The target is ribosomal RNA large subunit methyltransferase H from Betaproteobacteria.

Target sequence: MKLLVIAVGHKMPQWVQIACEDYLKRMPREYTLEVKELKPDITPSKEALKIRQVIAKGDHVIAMDEHGMDITTLHMSKTMTNWRLLGKNIALIIGGANGLDQSILQMANEIWRLSSLTLPHAMARLLLIEQLYRSYTILENHPYHRE

Starting binder sequence: HGFEALEDLLADIDDPEVARKAAALFIAVMRLEQSGFDPEAAREVARAFVELFRAFGPDRRRDAEEFLDALAERFRDQPNVRRELERVRREFRS

This is the structural model for those sequences.
Amino acid sequence: MKLLVIAVGHKMPQWVQIACEDYLKRMPREYTLEVKELKPDITPSKEALKIRQVIAKGDHVIAMDEHGMDITTLHMSKTMTNWRLLGKNIALIIGGANGLDQSILQMANEIWRLSSLTLPHAMARLLLIEQLYRSYTILENHPYHRE
Amino acid sequence: HGFEALEDLLADIDDPEVARKAAALFIAVMRLEQSGFDPEAAREVARAFVELFRAFGPDRRRDAEEFLDALAERFRDQPNVRRELERVRREFRS
């Protein structure tokens, strides 16, 4: 199963980039985690055109939005298990500074809220990647998920 | 945002171990606020702080104390957090 984070944005502090890469490397082959970085555009609607080009047919699409459903790490891990069993890949979408266009939210299969706080793009990406790793560690009963 | 002090301290990090511990502290603070300042989440923040500043080493002790004071001020209305930050301060004295 492949997890693809489609992130609109291109600059992150070095320590954030290093931490994200470290979490990506810790993901096993059964849950391969990758990031596709897209450059910001003038409007979210132009960014949406680029995002759609990256989404593969049949992917389960999850959009990150401040108005999305609050989810637990346990719910995240159950989602990962279910989609692996069905042979689906997951696309997780993080918008740029101006958020995601409504067309992306309307096409998404699920809309998640990562935090009640408004986060800079780099921090939102770090949080999502860490939460995906923590969700995997729940499936494996790995000590990381407990702290 | 409330993480500006952390970003200033971490601006020059290029060591993957230190970067991962910095990320752990950020995530622990996020989880603390999301939990409504749960005691266990406060212990997580304290633990992540200690792990980060041990990785920086003893020559950064003043920086650690300054950041600890900033966290204590930020969460001054949260007894669970203040108690855990005091435990950390005592640990650094040893």
């Amino acid at each position: 199963m492949k997890l693809l984070v489609i992130a609109v944005g291109h600059k992150m502090p070095q320590w954030v980039q290093i931490a994200c890469e470290d979490y990506l490397k810790r993901m096993p082959r059964e849950y391969t985690l990758e990031v596709k970085e897209l450059k910001p555009d003038i409007t979210p609607s132009k960014e949406a055109l680029k995002i759609r080009q990256v989404i593969a047919k049949g992917d389960h699409v999850i959009a990150m939005d401040e108005h999305g459903m609050d989810i637990t790490t346990l719910h995240m891990s159950k989602t990962m298990t279910n989609w692996r069993l069905l042979g689906k890949n997951i696309a997780l979408i993080i918008g740029g500074a101006n958020g995601l266009d409504q067309s992306i939210l309307q096409m998404a299969n699920e809309i998640w809220r990562l935090s009640s706080l408004t986060l800079p793009h780099a921090m939102a990406r770090l949080l999502l990647i860490e939460q995906l790793y923590r969700s995997y560690t729940i499936l494996e009963n790995h000590p990381y998920h407990r702290e | 945002h409330g993480f500006e002090a952390l970003e200033d301290l971490l601006a020059d990090i290029d060591d993957p171990e230190v970067a991962r511990k910095a990320a752990a502290l950020f995530i622990a603070v996020m989880r603390l606020e999301q939990s409504g300042f749960d005691p266990e989440a406060a212990r997580e923040v304290a633990r992540a702080f200690v792990e980060l500043f041990r990785a920086f080493g003893p020559d950064r002790r003043r920086d650690a104390e300054e950041f600890l004071d900033a966290l204590a001020e930020r969460f001054r209305d949260q007894p669970n957090v203040r108690r855990e930050l005091e435990r950390v301060r005592r640990e650094f004295r040893s």

All structures and effects described here come from comparing computed models, and none has been measured.

## Round 1: R20→I

The binder's R20, on helix 2, forms a salt bridge with target D22 but also lies near the positive target R26. With R20→I, predicted affinity increases sharply, and the edit enters the parent sequence. I20 rests against D22. Relief from repulsion by R26, together with nonpolar packing, probably outweighs the lost salt bridge.

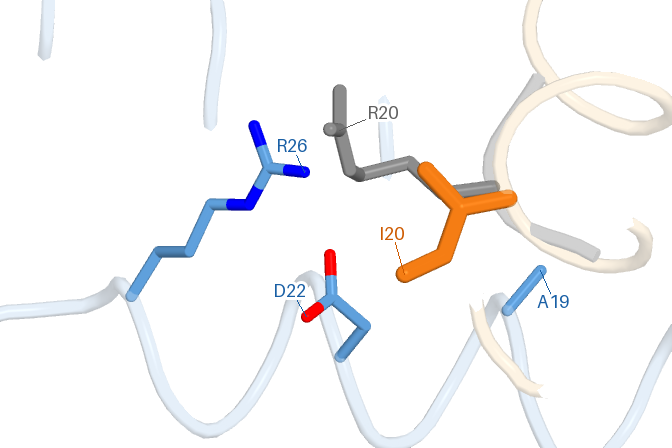
R20→I beside target A19, D22 and R26, with the old side chain gray, the new one orange and target residues blue. These views use one predicted model apiece and draw its polar contacts as dashes; the description keeps to bonds found in a majority of the models.

## Round 2: A19→L

A19→L enlarges a helix 2 residue that sits against target W15 and I18. The modelled interface deteriorates badly. Leucine reaches W15 but loses I18, and the binder moves, taking its A22 off W15 and its A23 off target L126. The space seems too tight for a larger side chain.

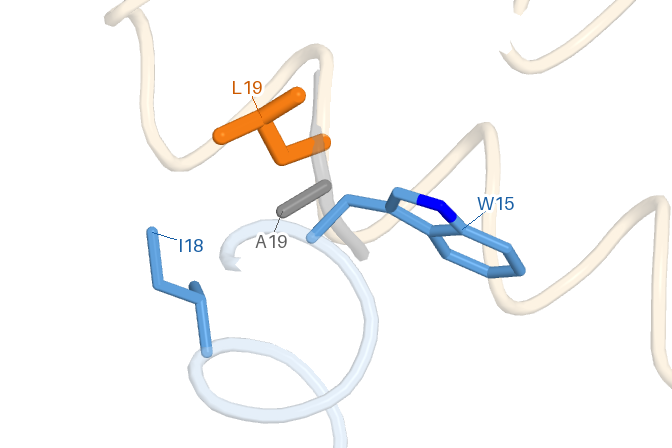
A19→L with target W15 and I18.

## Round 3: A24→R

Binder A24, on helix 2, has no lasting contact with the target. After A24→R, predicted affinity is about the same, so alanine stays. The arginine forms a salt bridge with target E147 and hydrogen bonds to the backbone of Y144 and E147. These gains may be offset by its approach to the positive target R134 and by binder F26 leaving target M123 and L126.

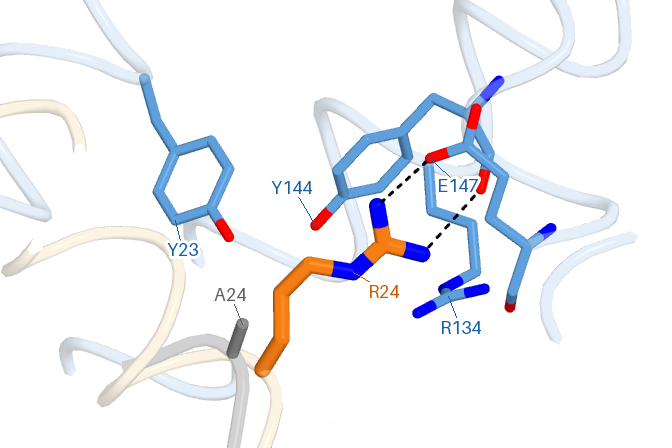
A24→R among target Y23, R134, Y144 and E147.

## Round 4: Q34→A

Q34→A shortens a helix 2 side chain that hydrogen bonds to the backbone of target L114. This is expected to hurt, and it is dropped. Alanine falls short of the target, while binder M30 loses target L117 and binder F26 trades L126 for W15. Glutamine probably helps hold this end of the helix against the target's loop.

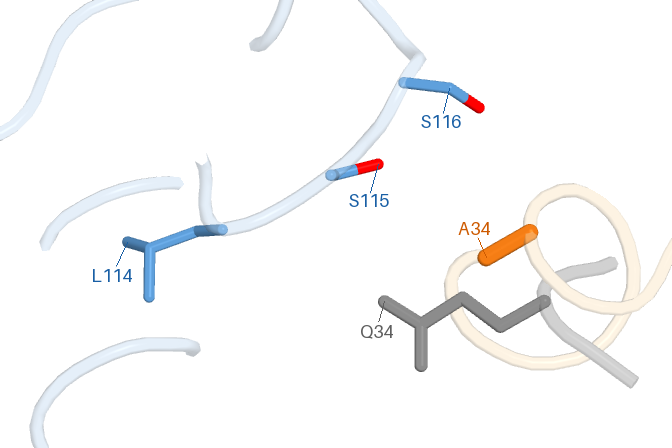
Q34→A near target L114, S115 and S116.

## Round 5: I13→T

In the loop before helix 2, binder I13 only grazes target Q14 and W15 in this comparison. I13→T leaves the modelled interface essentially unchanged and is not kept. Threonine brushes the same residues and I18, suggesting that little depends on a hydrophobic side chain here.

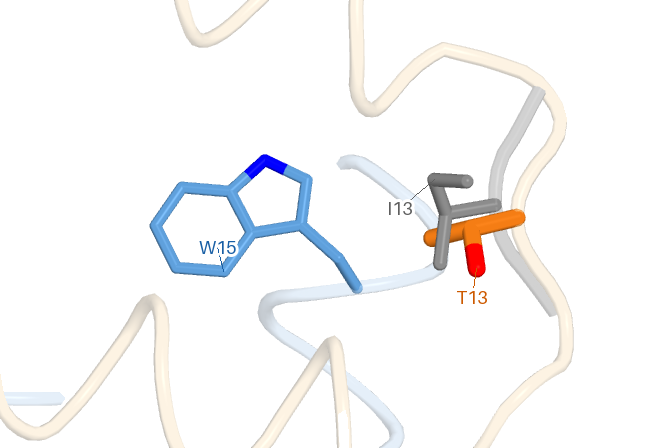
I13→T next to target W15.

## Round 6: R31→Q

R31→Q removes the charge from a helix 2 residue that lies against target R134, positive beside positive. Predicted affinity decreases steeply, so arginine stays. Glutamine only skims target Q131 and R134, and binder F26 and I27 lose target L126 and L127, respectively. The long arginine may contribute more through packing than it costs in repulsion.

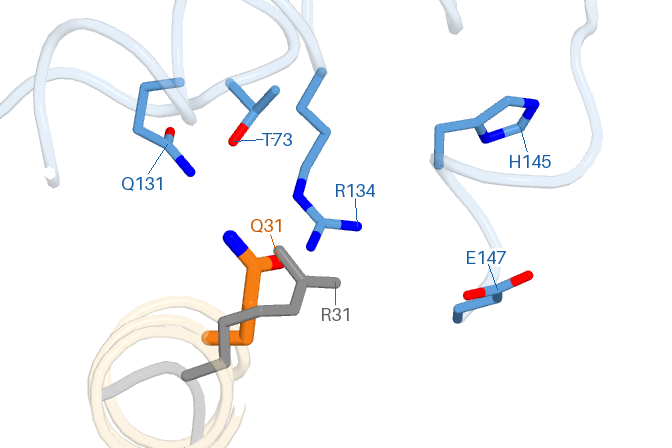
R31→Q with target Q131, R134 and neighboring residues.

## Round 7: L10→F, Q34→A and F56→L

L10→F alters a helix 1 contact with target W15, Q34→A removes the hydrogen bond to target L114, and F56→L changes a helix 3 residue off the interface. Together they are expected neither to help nor to hurt, and the parent sequence stands. F10 keeps W15, while binder F3 gains target L117 and L119 and binder L6 gains W15. These helix 1 contacts may compensate for A34, which again misses the target.

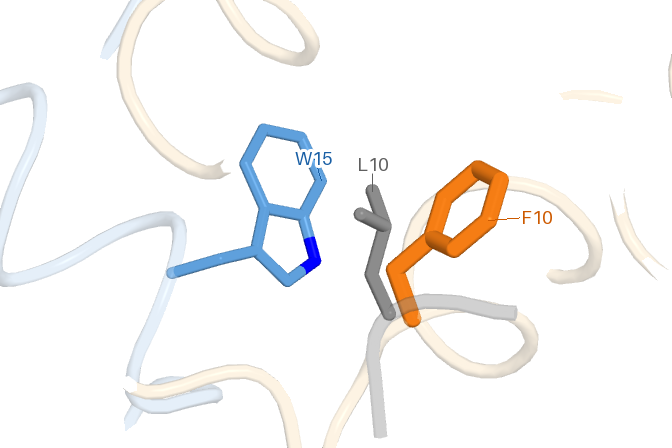
L10→F against target W15.

## Round 8: E7→M, M30→I and F49→M

E7→M on helix 1 and F49→M on helix 3 replace residues with no persistent target contact. M30→I, on helix 2, replaces one touching target L117, L119 and L127. The modelled interface improves, and all three join the parent sequence.

M7 lies across target P13, W15, P120 and M123, a nonpolar patch better suited to methionine than to glutamate. Binder F3 also gains L117, L119 and P120. I30 retains only L119, binder F26 loses L126, and M49 stays off the target. Closer engagement of helix 1 is a plausible cause, though no single edit can take the credit.

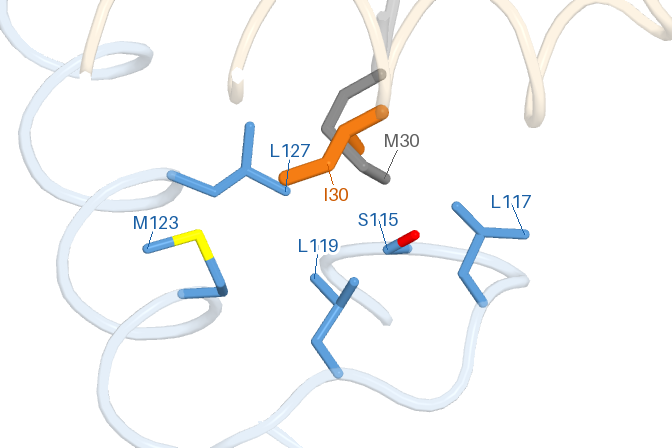
M30→I with target S115, L117, L119, M123 and L127.

## Round 9: Q34→L

Binder Q34 now hydrogen bonds to target S115 and leans on S115 and L117. Q34→L makes no real difference to predicted affinity, so glutamine remains. Leucine keeps the packing without the hydrogen bond, which suggests that reaching the loop matters more than polarity.

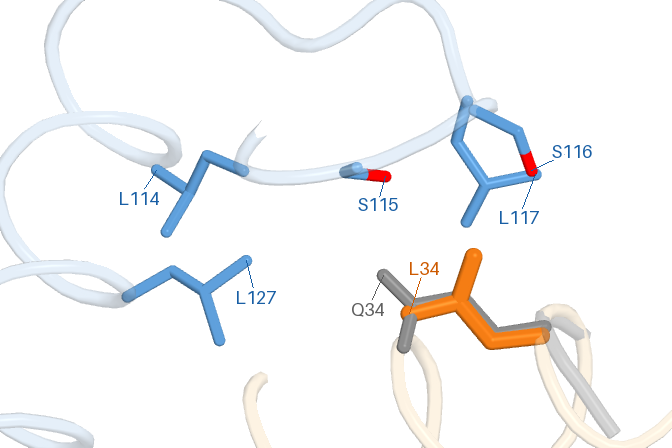
Q34→L along target L114 to L117, with L127.

## Round 10: E4→A

E4→A trims a helix 1 residue that rests on target P120. The modelled interface holds steady, and the edit is left behind. Alanine makes only glancing contact with the proline, so the glutamate's packing probably adds little.

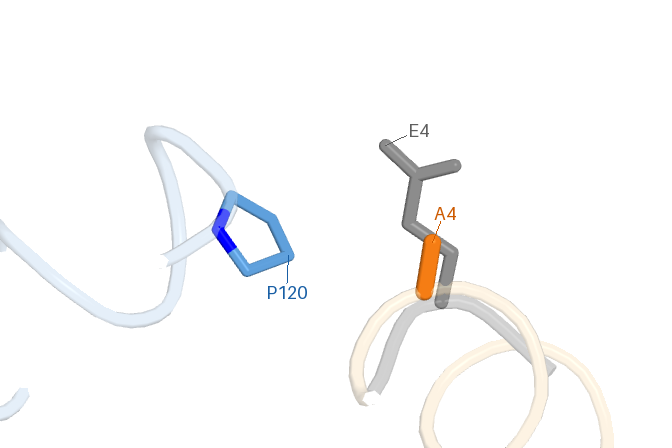
E4→A beside target P120.

## Round 11: L10→F, Q34→A and F67→I

Binder L10 touches target W15, Q34 engages target S115 and L117, and F67 lies on helix 4, clear of the target. Combining L10→F, Q34→A and F67→I decreases predicted affinity, and none is kept. F10 still meets W15 and binder R31 gains a salt bridge with target E130, but A34 holds only L117. Losing S115 may contribute, as may altered packing within the binder around I67.

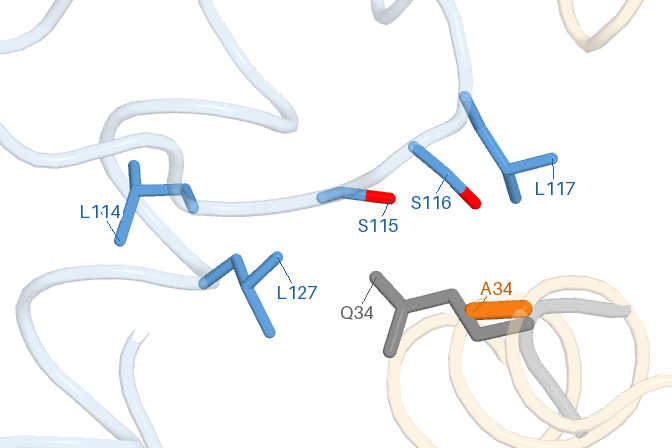
Q34→A with target L114 to L117 and L127.

## Round 12: A24→R, F26→M and V50→R

On helix 2, A24→R replaces a residue out of contact, and F26→M one touching target W15 and M123. V50→R lies on helix 3, off the interface. Predicted affinity scarcely moves, leaving the parent sequence as it is. M26 preserves both contacts, and R50 does not engage the target. R24 again pairs with target E147 and bonds to the Y144 backbone, perhaps paying for this by its closeness to R134.

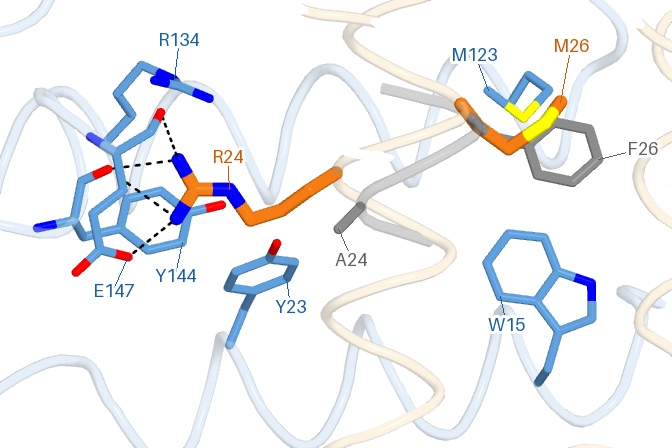
F26→M and A24→R with target W15, Y23, M123, R134, Y144 and E147.

## Round 13: M7→E, L10→M and Q34→A

M7→E restores glutamate where methionine covers target P13, W15, P120 and M123. It comes with L10→M, at target W15, and Q34→A, at target S115 and L117. The set is expected to hurt considerably and is discarded. M10 keeps W15, but E7 hardly reaches P120 and A34 merely brushes the loop. Binder F3 loses L119 and P120, and binder E4 loses P120, so helix 1 appears to loosen despite new contacts elsewhere.

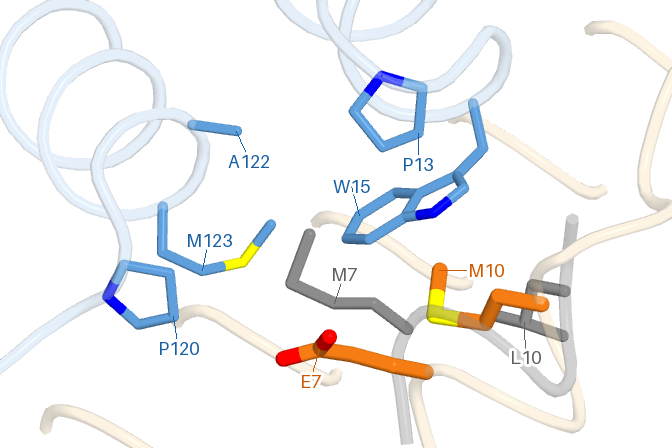
M7→E and L10→M with target P13, W15, P120, A122 and M123.

## Round 14: E4→Q

E4→Q neutralizes the binder glutamate lying against target P120. The modelled interface is much as before, and E4 stays. Glutamine, like alanine, touches the proline only lightly, so the charge seems dispensable.

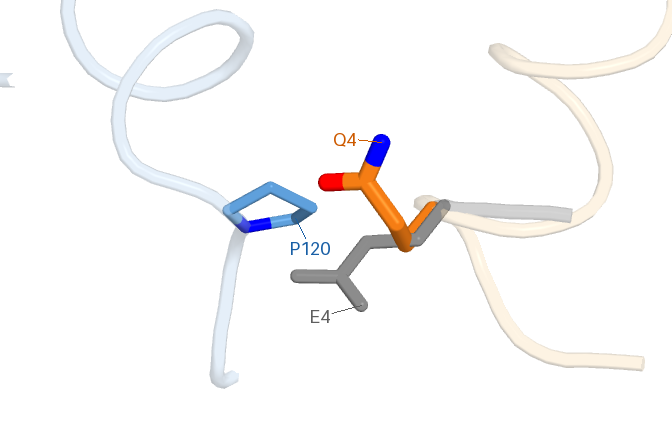
E4→Q next to target P120.

## Round 15: M7→E, K21→R and Q34→A

M7→E and Q34→A again replace the binder residues at the target's W15 patch and S115 loop. They are joined by K21→R, on helix 2 and out of contact. The modelled interface deteriorates markedly, and the parent sequence is retained.

R21 stays clear of the target, E7 grazes P120 and M123, and A34 grazes S116. Binder F3 and E4 lose P120, while binder A23 replaces A22 against W15. The resemblance to round 13 implicates the shared edits. Q34→A without M7→E has never cost this much, which points to M7 without isolating it.

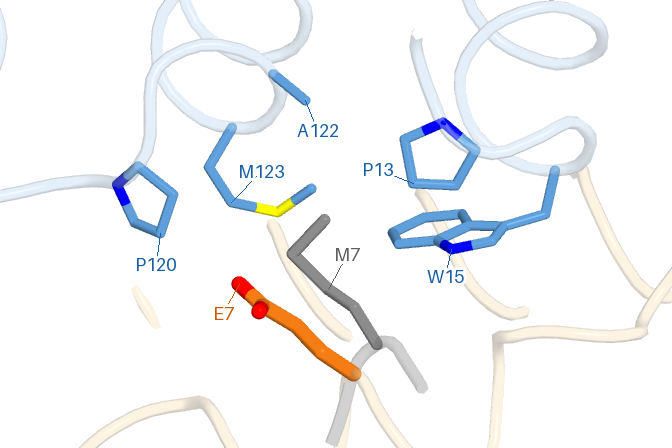
M7→E with target P13, W15, P120, A122 and M123.

## Round 16: A19→R

A19→R puts a long, charged side chain where the binder's alanine meets target W15 and I18. Predicted affinity decreases greatly, so alanine stays. Arginine keeps I18 and forms a salt bridge with target D22, but it loses W15, and the binder settles differently, with F3 off target L117, L119 and P120. As with leucine, bulk is the likely problem.

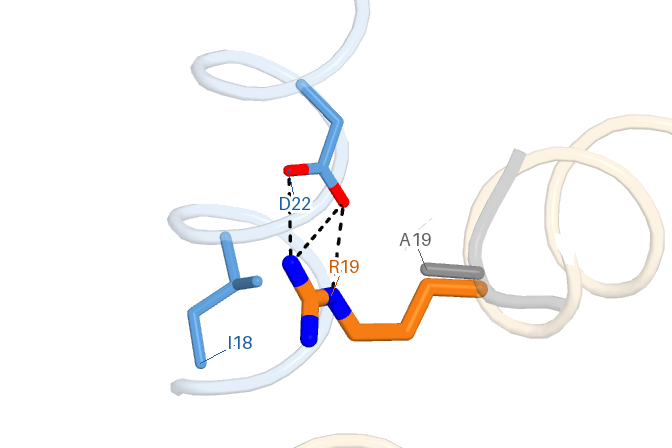
A19→R with target I18 and D22, the old binder overlaid on the new pose.

## Round 17: P16→S

Binder P16, at the start of helix 2, makes faint contact with target I18. P16→S has no appreciable effect on predicted affinity and is not adopted. Serine's contact is equally faint, as might be expected at the rim of an interface.

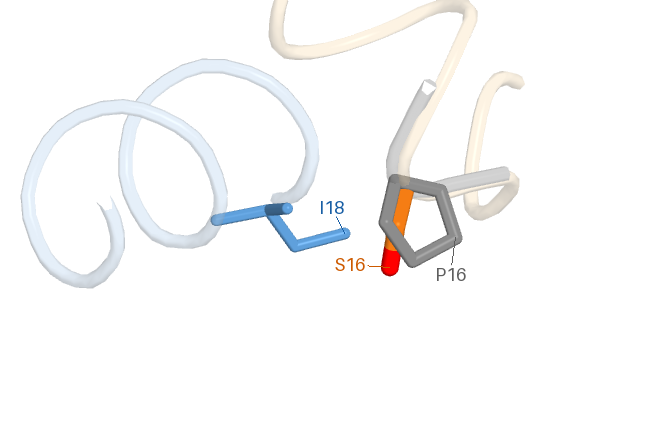
P16→S near target I18.

## Round 18: I30→M, R31→D and E33→M

On helix 2, binder I30 touches target L119, R31 lies near target R134, and E33 rests on target L117. With I30→M, R31→D and E33→M, the modelled interface deteriorates, and the set is rejected. M30 adds L117, M33 keeps L117, and D31 turns the charge repulsion into a salt bridge with R134. These favorable-looking contacts do not explain the result, although round 6 also saw a loss when R31 was replaced.

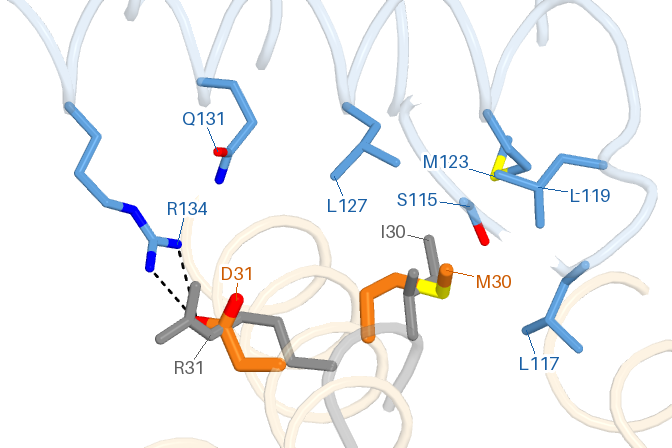
I30→M and R31→D with target L117, L119, Q131, R134 and their neighbors.

## What the predictions favor

The best design is the parent sequence from round 8, carrying E7→M, R20→I, M30→I and F49→M. Its interface is confidently modelled, and its predicted affinity is far above that of the starting binder.

Final binder sequence: HGFEALMDLLADIDDPEVAIKAAALFIAVIRLEQSGFDPEAAREVARAMVELFRAFGPDRRRDAEEFLDALAERFRDQPNVRRELERVRREFRS

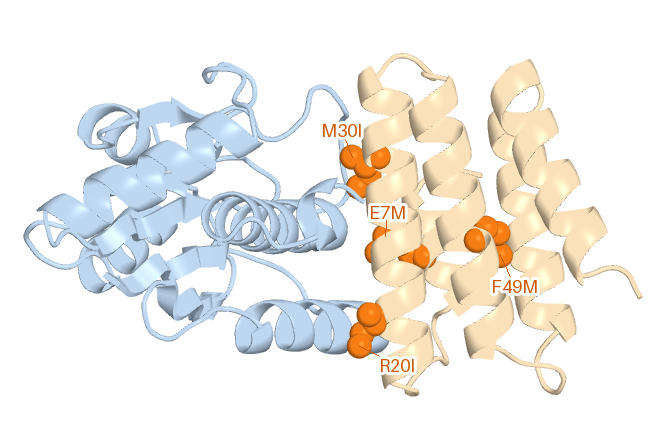
The final complex, with the target pale blue, the binder pale orange and side chains that differ from the start as orange spheres.

The predictions favor broad nonpolar coverage by binder helices 1 and 2. Target W15 is central, surrounded by binder M7, L10, I13, A19, A22 and F26. A long hydrophobic residue at 7 appears to suit the patch running from W15 to P120 and M123. Binder F3 and I30 share target L119, with F3 also on L117 and P120, while binder A23 and I27 cover target L126.

On helix 2, the models prefer a small residue at 19, isoleucine over arginine at 20, and arginine at 31 despite the nearby target R134. Position 34 does best with enough length to reach target S115 and L117, whether glutamine or leucine. Positions 4, 13 and 16 tolerate the substitutions tried.

The changes to avoid are bulk at 19, glutamine at 31, alanine at 34 and, probably, glutamate at 7. A new salt bridge is a poor guide on this target, since those modelled from positions 19, 24 and 31 all come without a gain in predicted affinity.